# Editing a nanobody against a sensory rhodopsin transducer

The target is a bacterial sensory rhodopsin transducer, or possibly one domain of it.

Target sequence: MTKHGAKIWYFVDGYLPEKIGSGPMEAHEALMILNPNAAAATVLLDFYFENKDPVKGIEVIVGAERVRALRLDHPGDIGDLKIPSLTQYSLRLRSDVDVVAQFGRLDTTQVNMAYYSCAGFCTSSENNEANK

Starting nanobody, numbered sequentially along the chain: QVQLQESGGGLVQAGSSLRLACAATGSTFGINVMGWYRQAPGKQRGMVAIINTGGSTDYADSVKGRFTISRDNAKNTVYLQMNSLKPEDTATYYCHAEQRNLENPRAPIALYWGQGTQVTVSS

Predicted starting complex, target first:
């Protein structure tokens, strides 16, 4: 059986930029989730912060053979969780089927703008050796 | 061993509403995702809306704000409320269900499809 991604992903460097700058591009961060399976993926997101308790278990579903992009600056995409700008957070993704995930940030606070993309760290599900 | 029975299709004028229903019967333990796909002539079958037992949903962009999926877990029934129908919504609508083996999570997920119900939206 061919594996397509992983069930657990970590993206440790969330830091929403201020929405400052001219032009058509808006500062943001996004989590992209690719579900290449023939079944829907049920995904739980856990957000960790420096000085407060984590917010865990925010549920998102991704249809079979689809991608879903979630804006971390849009509370409606993440269970009405509001993440302040300029606040360090980390994200754990847990899925019931193997998915592929990637994280990105566009910072428009400088004239030359900065783009950041991260493949993240993934680990095996409980059916893999990492849980034993 | 799951049978899906759709109902509620028909011919309506643009701007009208319809409500589709789909009941799952048989060996329904472990059905955690239900939903609707559609296929118009000459097009591939595409997702319209899906919902899990916890109420989380995913919608095609073309139907967001107009269609609402809901679920009655006790009756193993999924509903699609279709408002502000457009001629572009004309298709055969297929009920879909996904069943996990809760005793053996490594078992393949079983996928089920209904026979389809026709929705036709005239100008």
């Amino acid at each position: 059986m061919t594996k397509h991604g992983a069930k657990i992903w970590y993206f440790v460097d969330g830091y929403l930029p201020e929405k400052i700058g001219s032009g058509p591009m808006e500062a943001h961060e996004a989590l992209m989730i690719l579900n290449p399976n023939a079944a829907a993926a049920t995904v739980l997101l856990d957000f960790y912060f420096e000085n407060k308790d984590p917010v865990k278990g925010i549920e998102v579903i991704v249809g079979a053979e689809r991608v879903r992009a979630l804006r971390l600056d849009h509370p409606g995409d993440i269970g009405d969780l509001k993440i302040p700008s300029l606040t360090q957070y980390s994200l754990r993704l847990r899925s019931d089927v193997d998915v592929v995930a990637q994280f990105g940030r566009l910072d428009t606070t400088q004239v030359n703008m900065a783009y950041y993309s991260c493949a993240g760290f993934c680990t095996s599900s409980e059916n893999n050796e990492a849980n034993k | 061993q799951v049978q899906l029975q759709e109902s509620g299709g028909g011919l309506v004028q643009a701007g009208s509403s319809l409500r589709l229903a789909c009941a799952a019967t048989g060996s329904t333990f472990g059905i955690n995702v239900m939903g609707w796909y559609r296929q118009a002539p000459g097009k591939q079958r595409g997702m319209v809306a899906i919902i899990n037992t916890g109420g989380s949903t995913d919608y095609a962009d073309s139907v967001k704000g107009r269609f609402t999926i809901s679920r009655d877990n006790a009756k193993n029934t999924v509903y699609l409320q279709m408002n502000s129908l457009k001629p572009e919504d004309t298709a055969t609508y297929y009920c879909h269900a996904e069943q996990r083996n809760l005793e053996n999570p490594r078992a393949p997920i079983a996928l089920y499809w209904g026979q389809g119900t026709q929705v036709t939206v005239s100008s």

All structures and binding effects here are computed predictions, not measurements.

## Variant 1

What does Glu98→Ile in the nanobody's CDR3 do?

Result: Predicted affinity decreases relative to the starting design, which remains the incumbent. Glu98 rests against the target's Ala39 and Ala40 and hydrogen-bonds to the Ala40 backbone. An isoleucine side chain cannot make that bond, which may be why the variant has no reliable docking position.

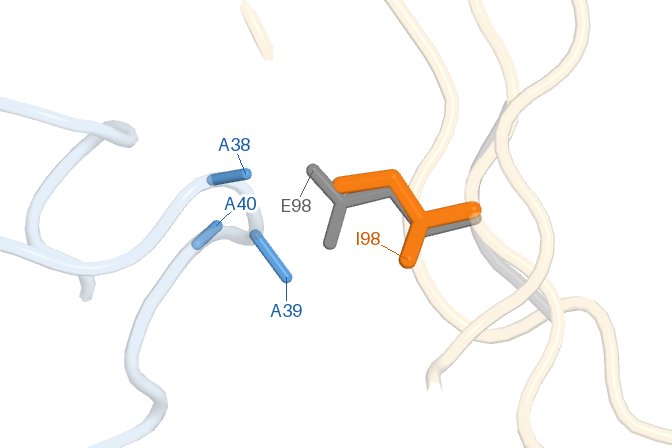
Glu98→Ile laid onto the earlier pose beside target Ala38, Ala39 and Ala40, with the old side chain gray, the new one orange and target residues blue. Throughout, dashed lines are the polar contacts of just the one model drawn; the text goes by what most predictions agree on, which may be fewer bonds.

## Variant 2

How do Asn32→Leu and Val33→Ile in CDR1 fare together with Ile50→Arg and Thr57→Pro in CDR2?

Result: The variant ranks lower. In the incumbent, Asn32 grazes target Asp96, Val33 packs against Ala40, Ile50 lies on Ile61, and the Thr57 backbone bonds to Arg68. Arginine brings charge to a nonpolar contact and proline constrains the backbone. Either could hurt, but the edits are not separated and the new pose is uncertain.

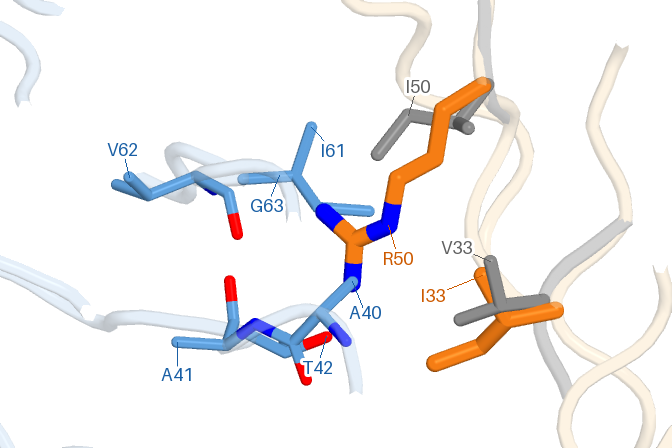
Ile50→Arg and Val33→Ile laid onto the earlier pose, near target Ala40, Thr42 and Ile61.

## Variant 3

What happens with Arg100→Gln in CDR3?

Result: The edit lowers predicted affinity. Arg100 forms a salt bridge with the target's Asp96 and a hydrogen bond to its Ala40 backbone. Glutamine is shorter and neutral, so it cannot keep the charge pairing, a likely reason that no dependable pose emerges.

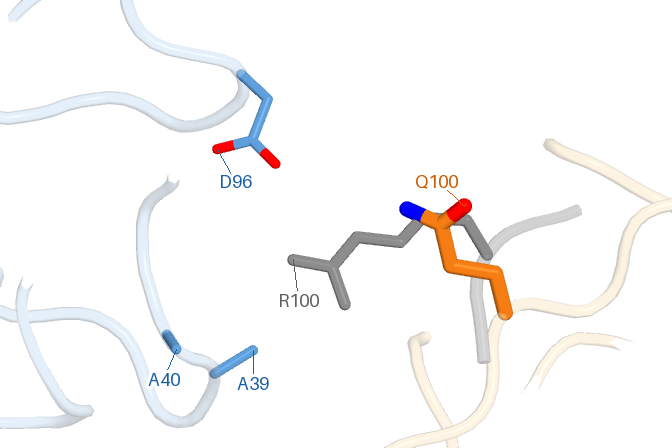
Arg100→Gln with target Ala39, Ala40 and Asp96.

## Variant 4

How does the design respond to Asp58→Ala in CDR2?

Result: Predicted affinity increases, and this variant becomes the incumbent. Asp58 hydrogen-bonds to the backbone of target Gly63, whereas alanine only brushes Ile61. The contacts alone do not explain the gain. Possibly, stripping water from a carboxylate beside a nonpolar patch costs more than the bond repays.

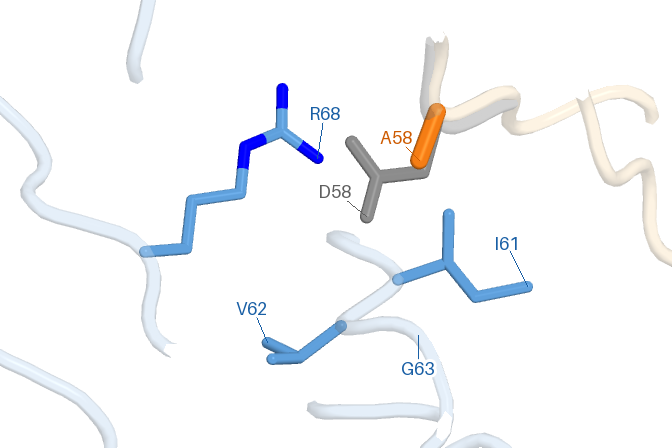
Asp58→Ala with target Ile61, Gly63 and Arg68.

## Variant 5

What follows from combining Val33→Ile, Ile50→Phe, Thr57→Gly and Arg100→Tyr?

Result: This combination ranks far lower than the Ala58 incumbent. Larger side chains replace those fitted against target Ala40 and Ile61, and glycine may loosen CDR2 where Thr57 lightly meets Ile61 and Arg68. Tyrosine also cannot supply Arg100's salt bridge to target Asp96. The binder has no settled placement, and no single edit can be blamed.

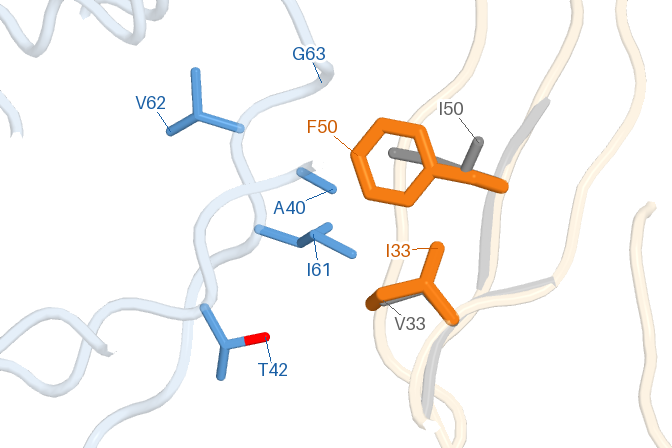
Ile50→Phe and Val33→Ile laid onto the earlier pose, near target Ala40 and Ile61.

## Variant 6

Where do Asn32→His, Ala58→Asp, Arg100→Pro and Arg106→Asp leave the design?

Result: It ranks lower, so Ala58 stays. The restored Asp58 packs against target Ile61 and Arg68, bonds to the Gly63 backbone and forms a salt bridge with Arg68. Pro100, however, loses the arginine's links to Ala40 and Asp96. His32 keeps only a faint contact with target Thr42, and Asp106 has no lasting partner. The loss at position 100 is a plausible cause, though it is not isolated here.

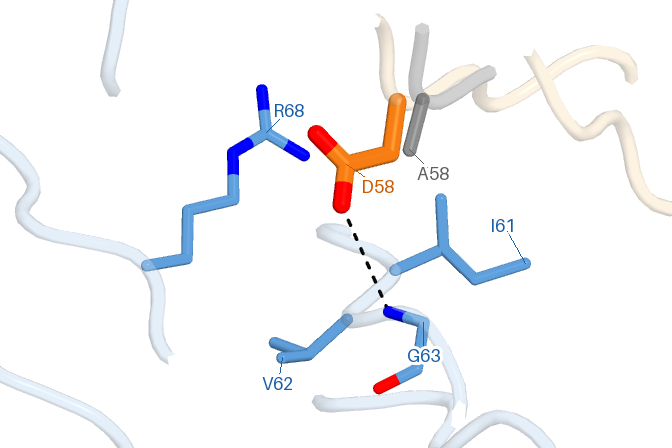
Ala58→Asp with target Ile61, Gly63 and Arg68.

## Variant 7

What is the effect of Ile50→Val, Ser56→Tyr, Thr57→Arg and Glu98→Asp?

Result: Predicted affinity decreases sharply, leaving no trustworthy pose. Valine shortens the side chain that meets target Ile61, and aspartate may fall short of the Ala40 backbone that Glu98 reaches. Tyrosine adds bulk where Ser56 bonds to target Glu59, while Arg57 puts positive charge near target Arg68. Any of these could contribute.

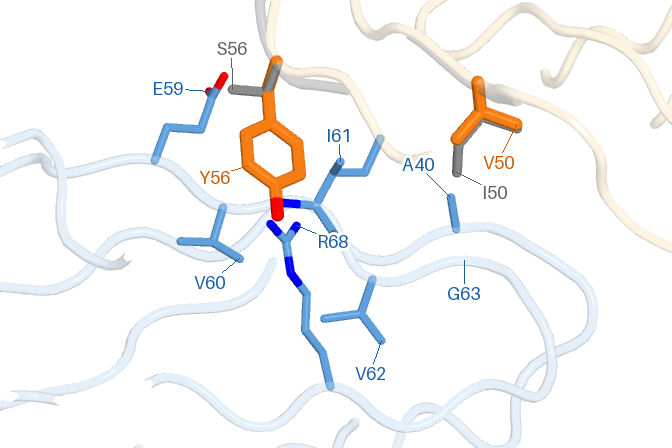
Ser56→Tyr and Ile50→Val laid onto the earlier pose, near target Glu59, Ile61 and Arg68.

## Variant 8

What does Ile109→Trp in CDR3 do on its own?

Result: It ranks much lower. Ile109 packs against Ala39 in a target loop. With tryptophan there is no credible bound arrangement, which suggests that this contact suits a compact aliphatic side chain better than a broad, rigid ring system.

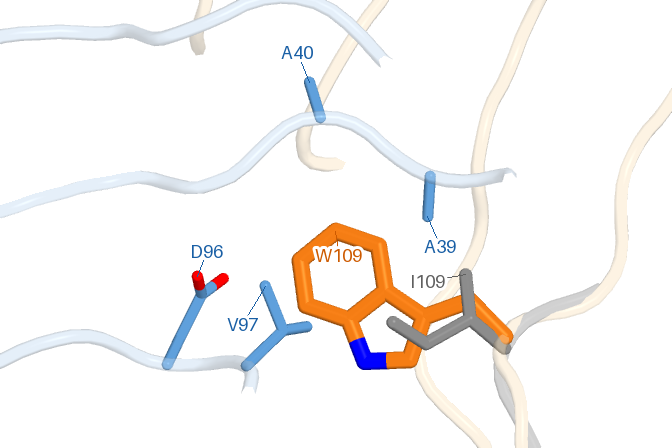
Ile109→Trp laid onto the earlier pose, near target Ala39, Asp96 and Val97.

## Variant 9

How does the set Asn52→Lys, Ser56→Arg, Arg100→His and Leu111→Arg perform?

Result: There is a large decrease in predicted affinity. Asn52 and Ser56 both hydrogen-bond to target Glu59, so positive replacements might seem suitable, but both also lie against Ile61, where long, charged side chains may fit poorly. The set further replaces Arg100's partnership with target Asp96 and Leu111's nonpolar contact with Ala38 and Ala39. The pose is too uncertain to apportion the loss.

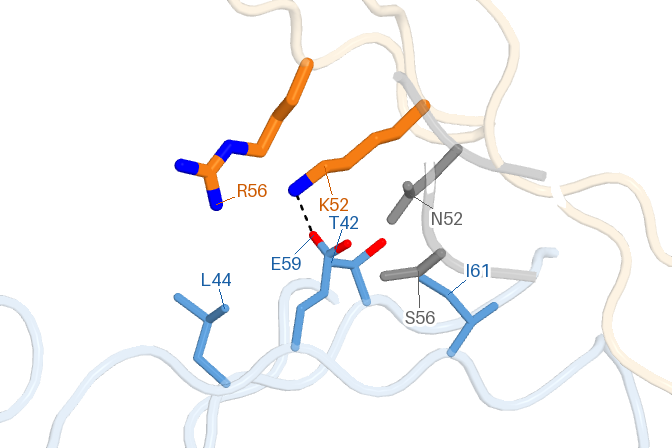
Asn52→Lys and Ser56→Arg with target Thr42, Glu59 and Ile61.

## Variant 10

What comes of Asn32→Ser, Ser56→Tyr, Ala58→Trp and Ile109→Phe?

Result: The variant ranks far below the incumbent. Serine replaces a residue only loosely touching target Thr42 and Asp96. The other edits install rings where smaller side chains meet target Glu59, Ile61 and Ala39. Crowding is a reasonable guess, although no reliable complex is available to show it.

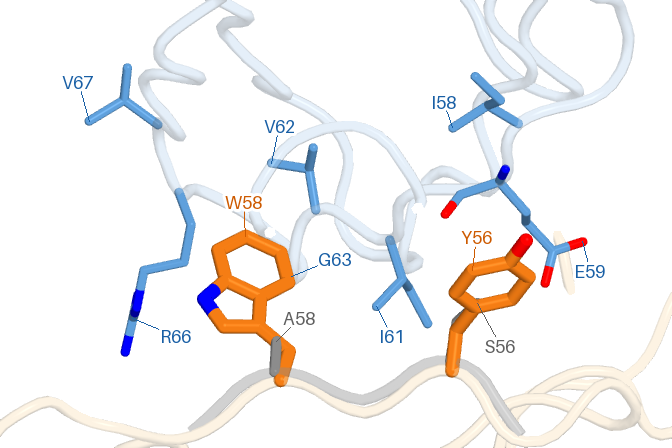
Ser56→Tyr and Ala58→Trp laid onto the earlier pose, near target Glu59, Ile61 and Gly63.

## Variant 11

How does Arg106→Tyr in CDR3 compare with the incumbent?

Result: It ranks lower. Arg106 only skims target Glu126. Tyr106 packs against the target's Met25, His28 and Leu106 and makes a backbone-to-backbone hydrogen bond with Glu26, but the nanobody now docks differently. These contacts belong to another binding arrangement, so they cannot simply be added to the incumbent's.

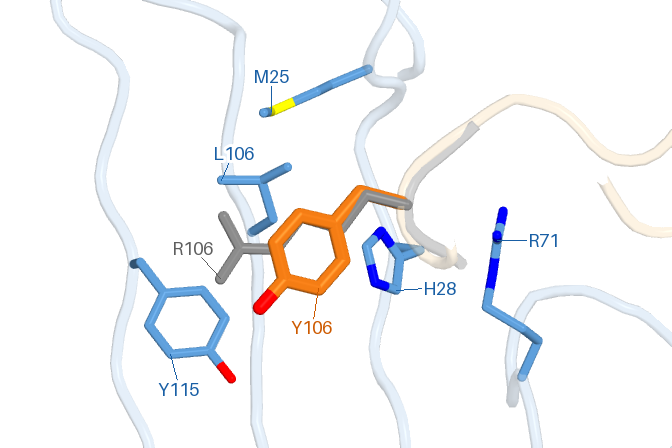
Arg106→Tyr, with the old binder laid onto the new pose, near target Met25, His28 and Leu106.

## Variant 12

What happens when CDR1 takes Val33→Phe?

Result: Predicted affinity decreases steeply. Val33 sits against the target's Ala40, and with phenylalanine no convincing pose is found. Both side chains are hydrophobic, so size or shape is the likelier problem, in keeping with the lower ranks of both combinations containing Ile33.

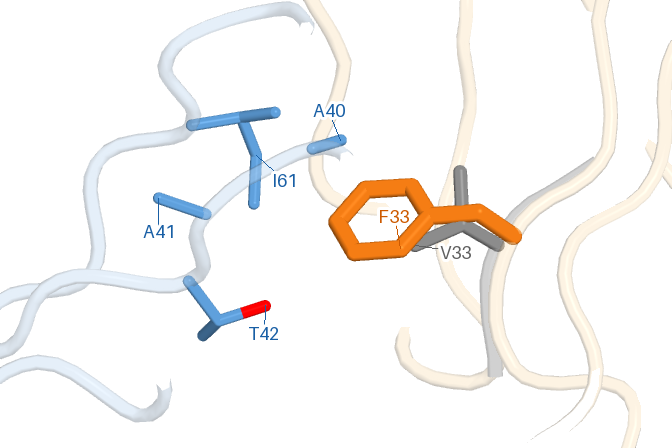
Val33→Phe with target Ala40, Thr42 and Ile61.

## Variant 13

What does the charge reversal Arg106→Asp do by itself?

Result: The variant ranks higher and takes over as incumbent, carrying Ala58 and Asp106. The arginine's slight contact with target Glu126 disappears, and aspartate gains no persistent partner, so direct contacts do not account for the improvement. This edit is also part of variant 6, which shows how a favorable change can be hidden by its companions.

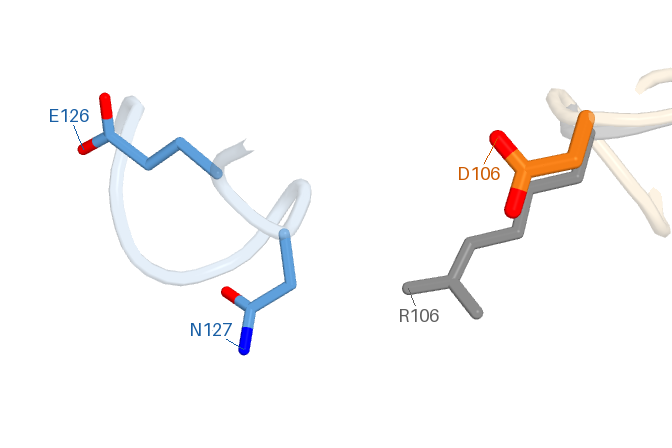
Arg106→Asp with target Glu126 and Asn127.

## Variant 14

How do Asn32→His, Gly55→Gln, Ser56→Ala and Ala110→Pro fare together?

Result: Predicted affinity increases, and all four edits pass into the new incumbent. His32 hydrogen-bonds to target Thr42, which Asn32 only grazes. Ala56 gives up serine's bond to target Glu59 but still packs against Glu59 and Ile61. Gln55 newly brushes Glu59, while Pro110, like the alanine before it, stays clear of the target and may stiffen CDR3.

Unedited binder residues shift too. Asn52 switches its hydrogen bond from target Glu59 to Thr42, the Thr57 backbone bonds to Arg68, and Asp106 forms a salt bridge with Lys7. The binder seems better seated, but the credit belongs to the group.

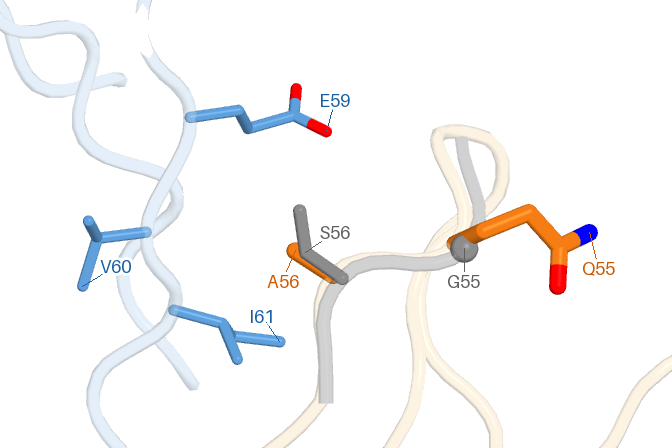
Ser56→Ala and Gly55→Gln with target Glu59, Val60 and Ile61.

## Variant 15

What do Thr57→Ser, Arg100→Leu, Asp106→Tyr and Leu111→Glu do?

Result: They rank far lower, with no well-defined pose. Serine could in principle keep Thr57's backbone bond to target Arg68. Leucine and tyrosine, though, cannot form the salt bridges to target Asp96 and Lys7, and glutamate brings charge to the methyl groups of Ala38 and Ala39. These effects may compound.

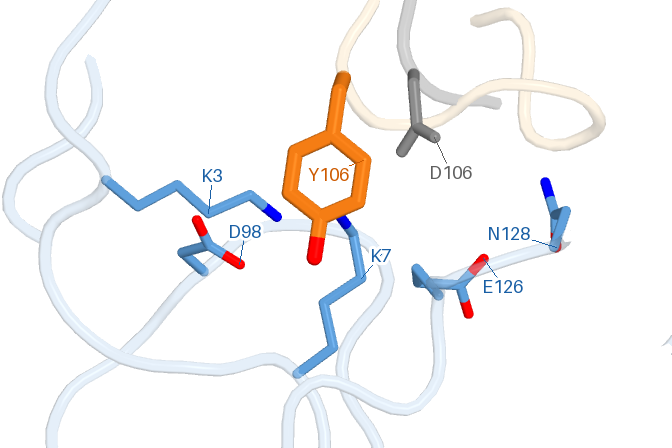
Asp106→Tyr laid onto the earlier pose, near target Lys7 and Glu126.

## Variant 16

What is the outcome of Thr57→Lys, Arg100→Gly, Asp106→Phe and Ile109→Met?

Result: Again, predicted affinity decreases greatly, and the docking is unresolved. Gly100 and Phe106 lack the charges that pair with target Asp96 and Lys7. Lysine adds positive charge near target Arg68, and flexible methionine replaces the branched side chain on Ala39. The missing charge pairs probably matter, but their share is unknown.

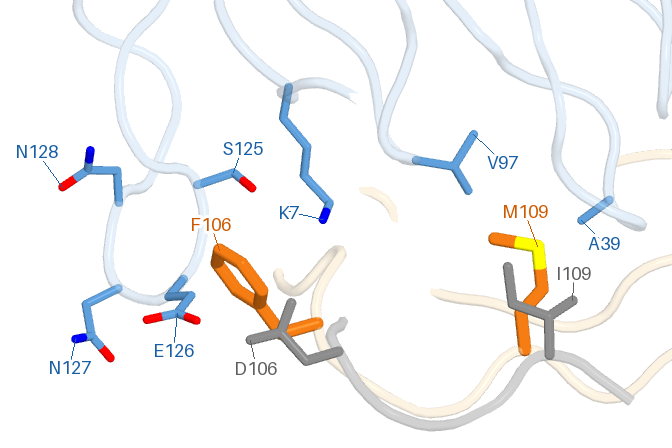
Asp106→Phe and Ile109→Met with target Lys7, Ala39 and Val97.

## Variant 17

How does Arg100→Gln behave in the present incumbent?

Result: It ranks much lower. Gln100 only just reaches target Asp96, losing both the salt bridge and the hydrogen bond to the Ala40 backbone. The binder's Asp106 also loses its pairing with target Lys7, suggesting that Arg100 helps hold the rest of CDR3 in place.

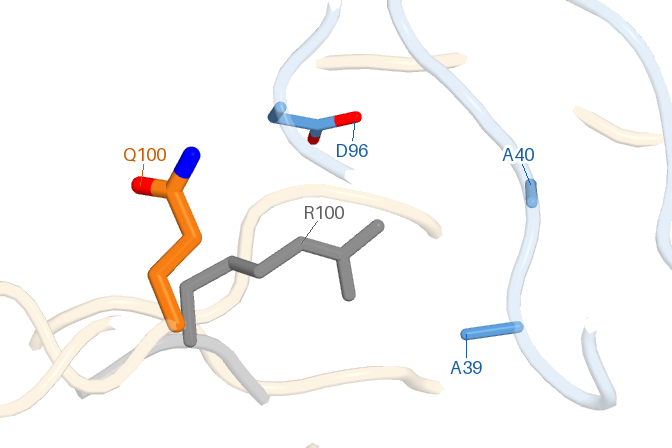
Arg100→Gln beside target Ala39, Ala40 and Asp96.

## Variant 18

What does Ile51→Asn in CDR2 do?

Result: The decrease in predicted affinity is large. Ile51 has only a marginal contact with target Ile61, Asn51 has no consistent contact, and the pose changes. So small a contact hardly explains the drop. This position usually faces a nanobody's core, so a polar replacement may disturb the support for CDR2.

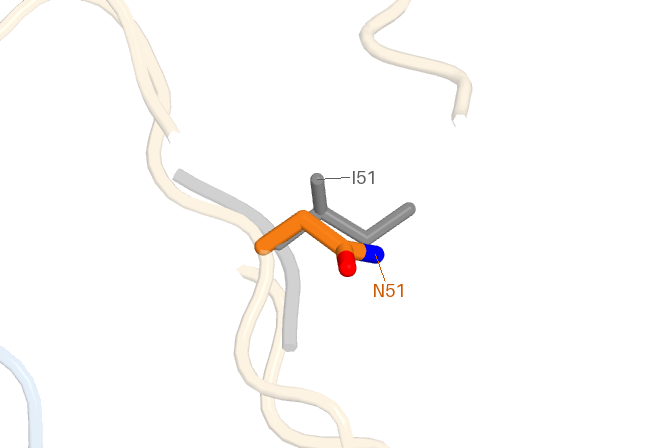
Ile51→Asn, with the old binder laid onto the new pose and no target residue close enough to draw.

## The resulting design

Variant 14 is the best overall. It ranks far higher than the start and has a confidently predicted interface. It carries Asn32→His, Gly55→Gln, Ser56→Ala, Asp58→Ala, Arg106→Asp and Ala110→Pro.

Final sequence: QVQLQESGGGLVQAGSSLRLACAATGSTFGIHVMGWYRQAPGKQRGMVAIINTGQATAYADSVKGRFTISRDNAKNTVYLQMNSLKPEDTATYYCHAEQRNLENPDAPIPLYWGQGTQVTVSS

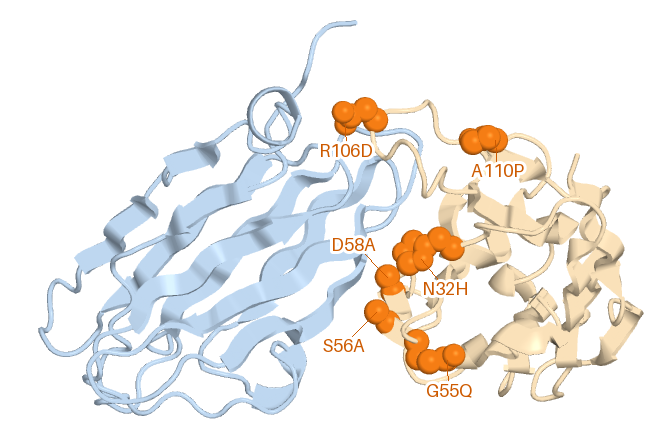
The whole final complex, with the target pale blue, the binder pale orange and side chains that differ from the start as orange spheres.

## What does this target want from a binder?

At the target's Ala38–Ala40 loop, the predictions favor aliphatic packing from binder Val33, Ile109 and Leu111, with Glu98 and Arg100 bonding to the Ala40 backbone. Arg100 also pairs with target Asp96, and every variant replacing it ranks lower. Aspartate is preferred at binder position 106, where it ends up paired with target Lys7.

Along the target's strands, they favor Ile50 against Ile61, with small residues at binder positions 56 and 58. His32 and Asn52 supply hydrogen bonds to target Thr42, and the Thr57 backbone meets Arg68. Support for His32 and Ala56 comes only from a combined change.

The predictions argue against large aromatic side chains at binder positions 33 and 109, against giving up Glu98 or Arg100, and against a polar residue in place of Ile51. Bulk or added charge around target Ile61 also looks unfavorable, though that evidence comes mostly from grouped edits.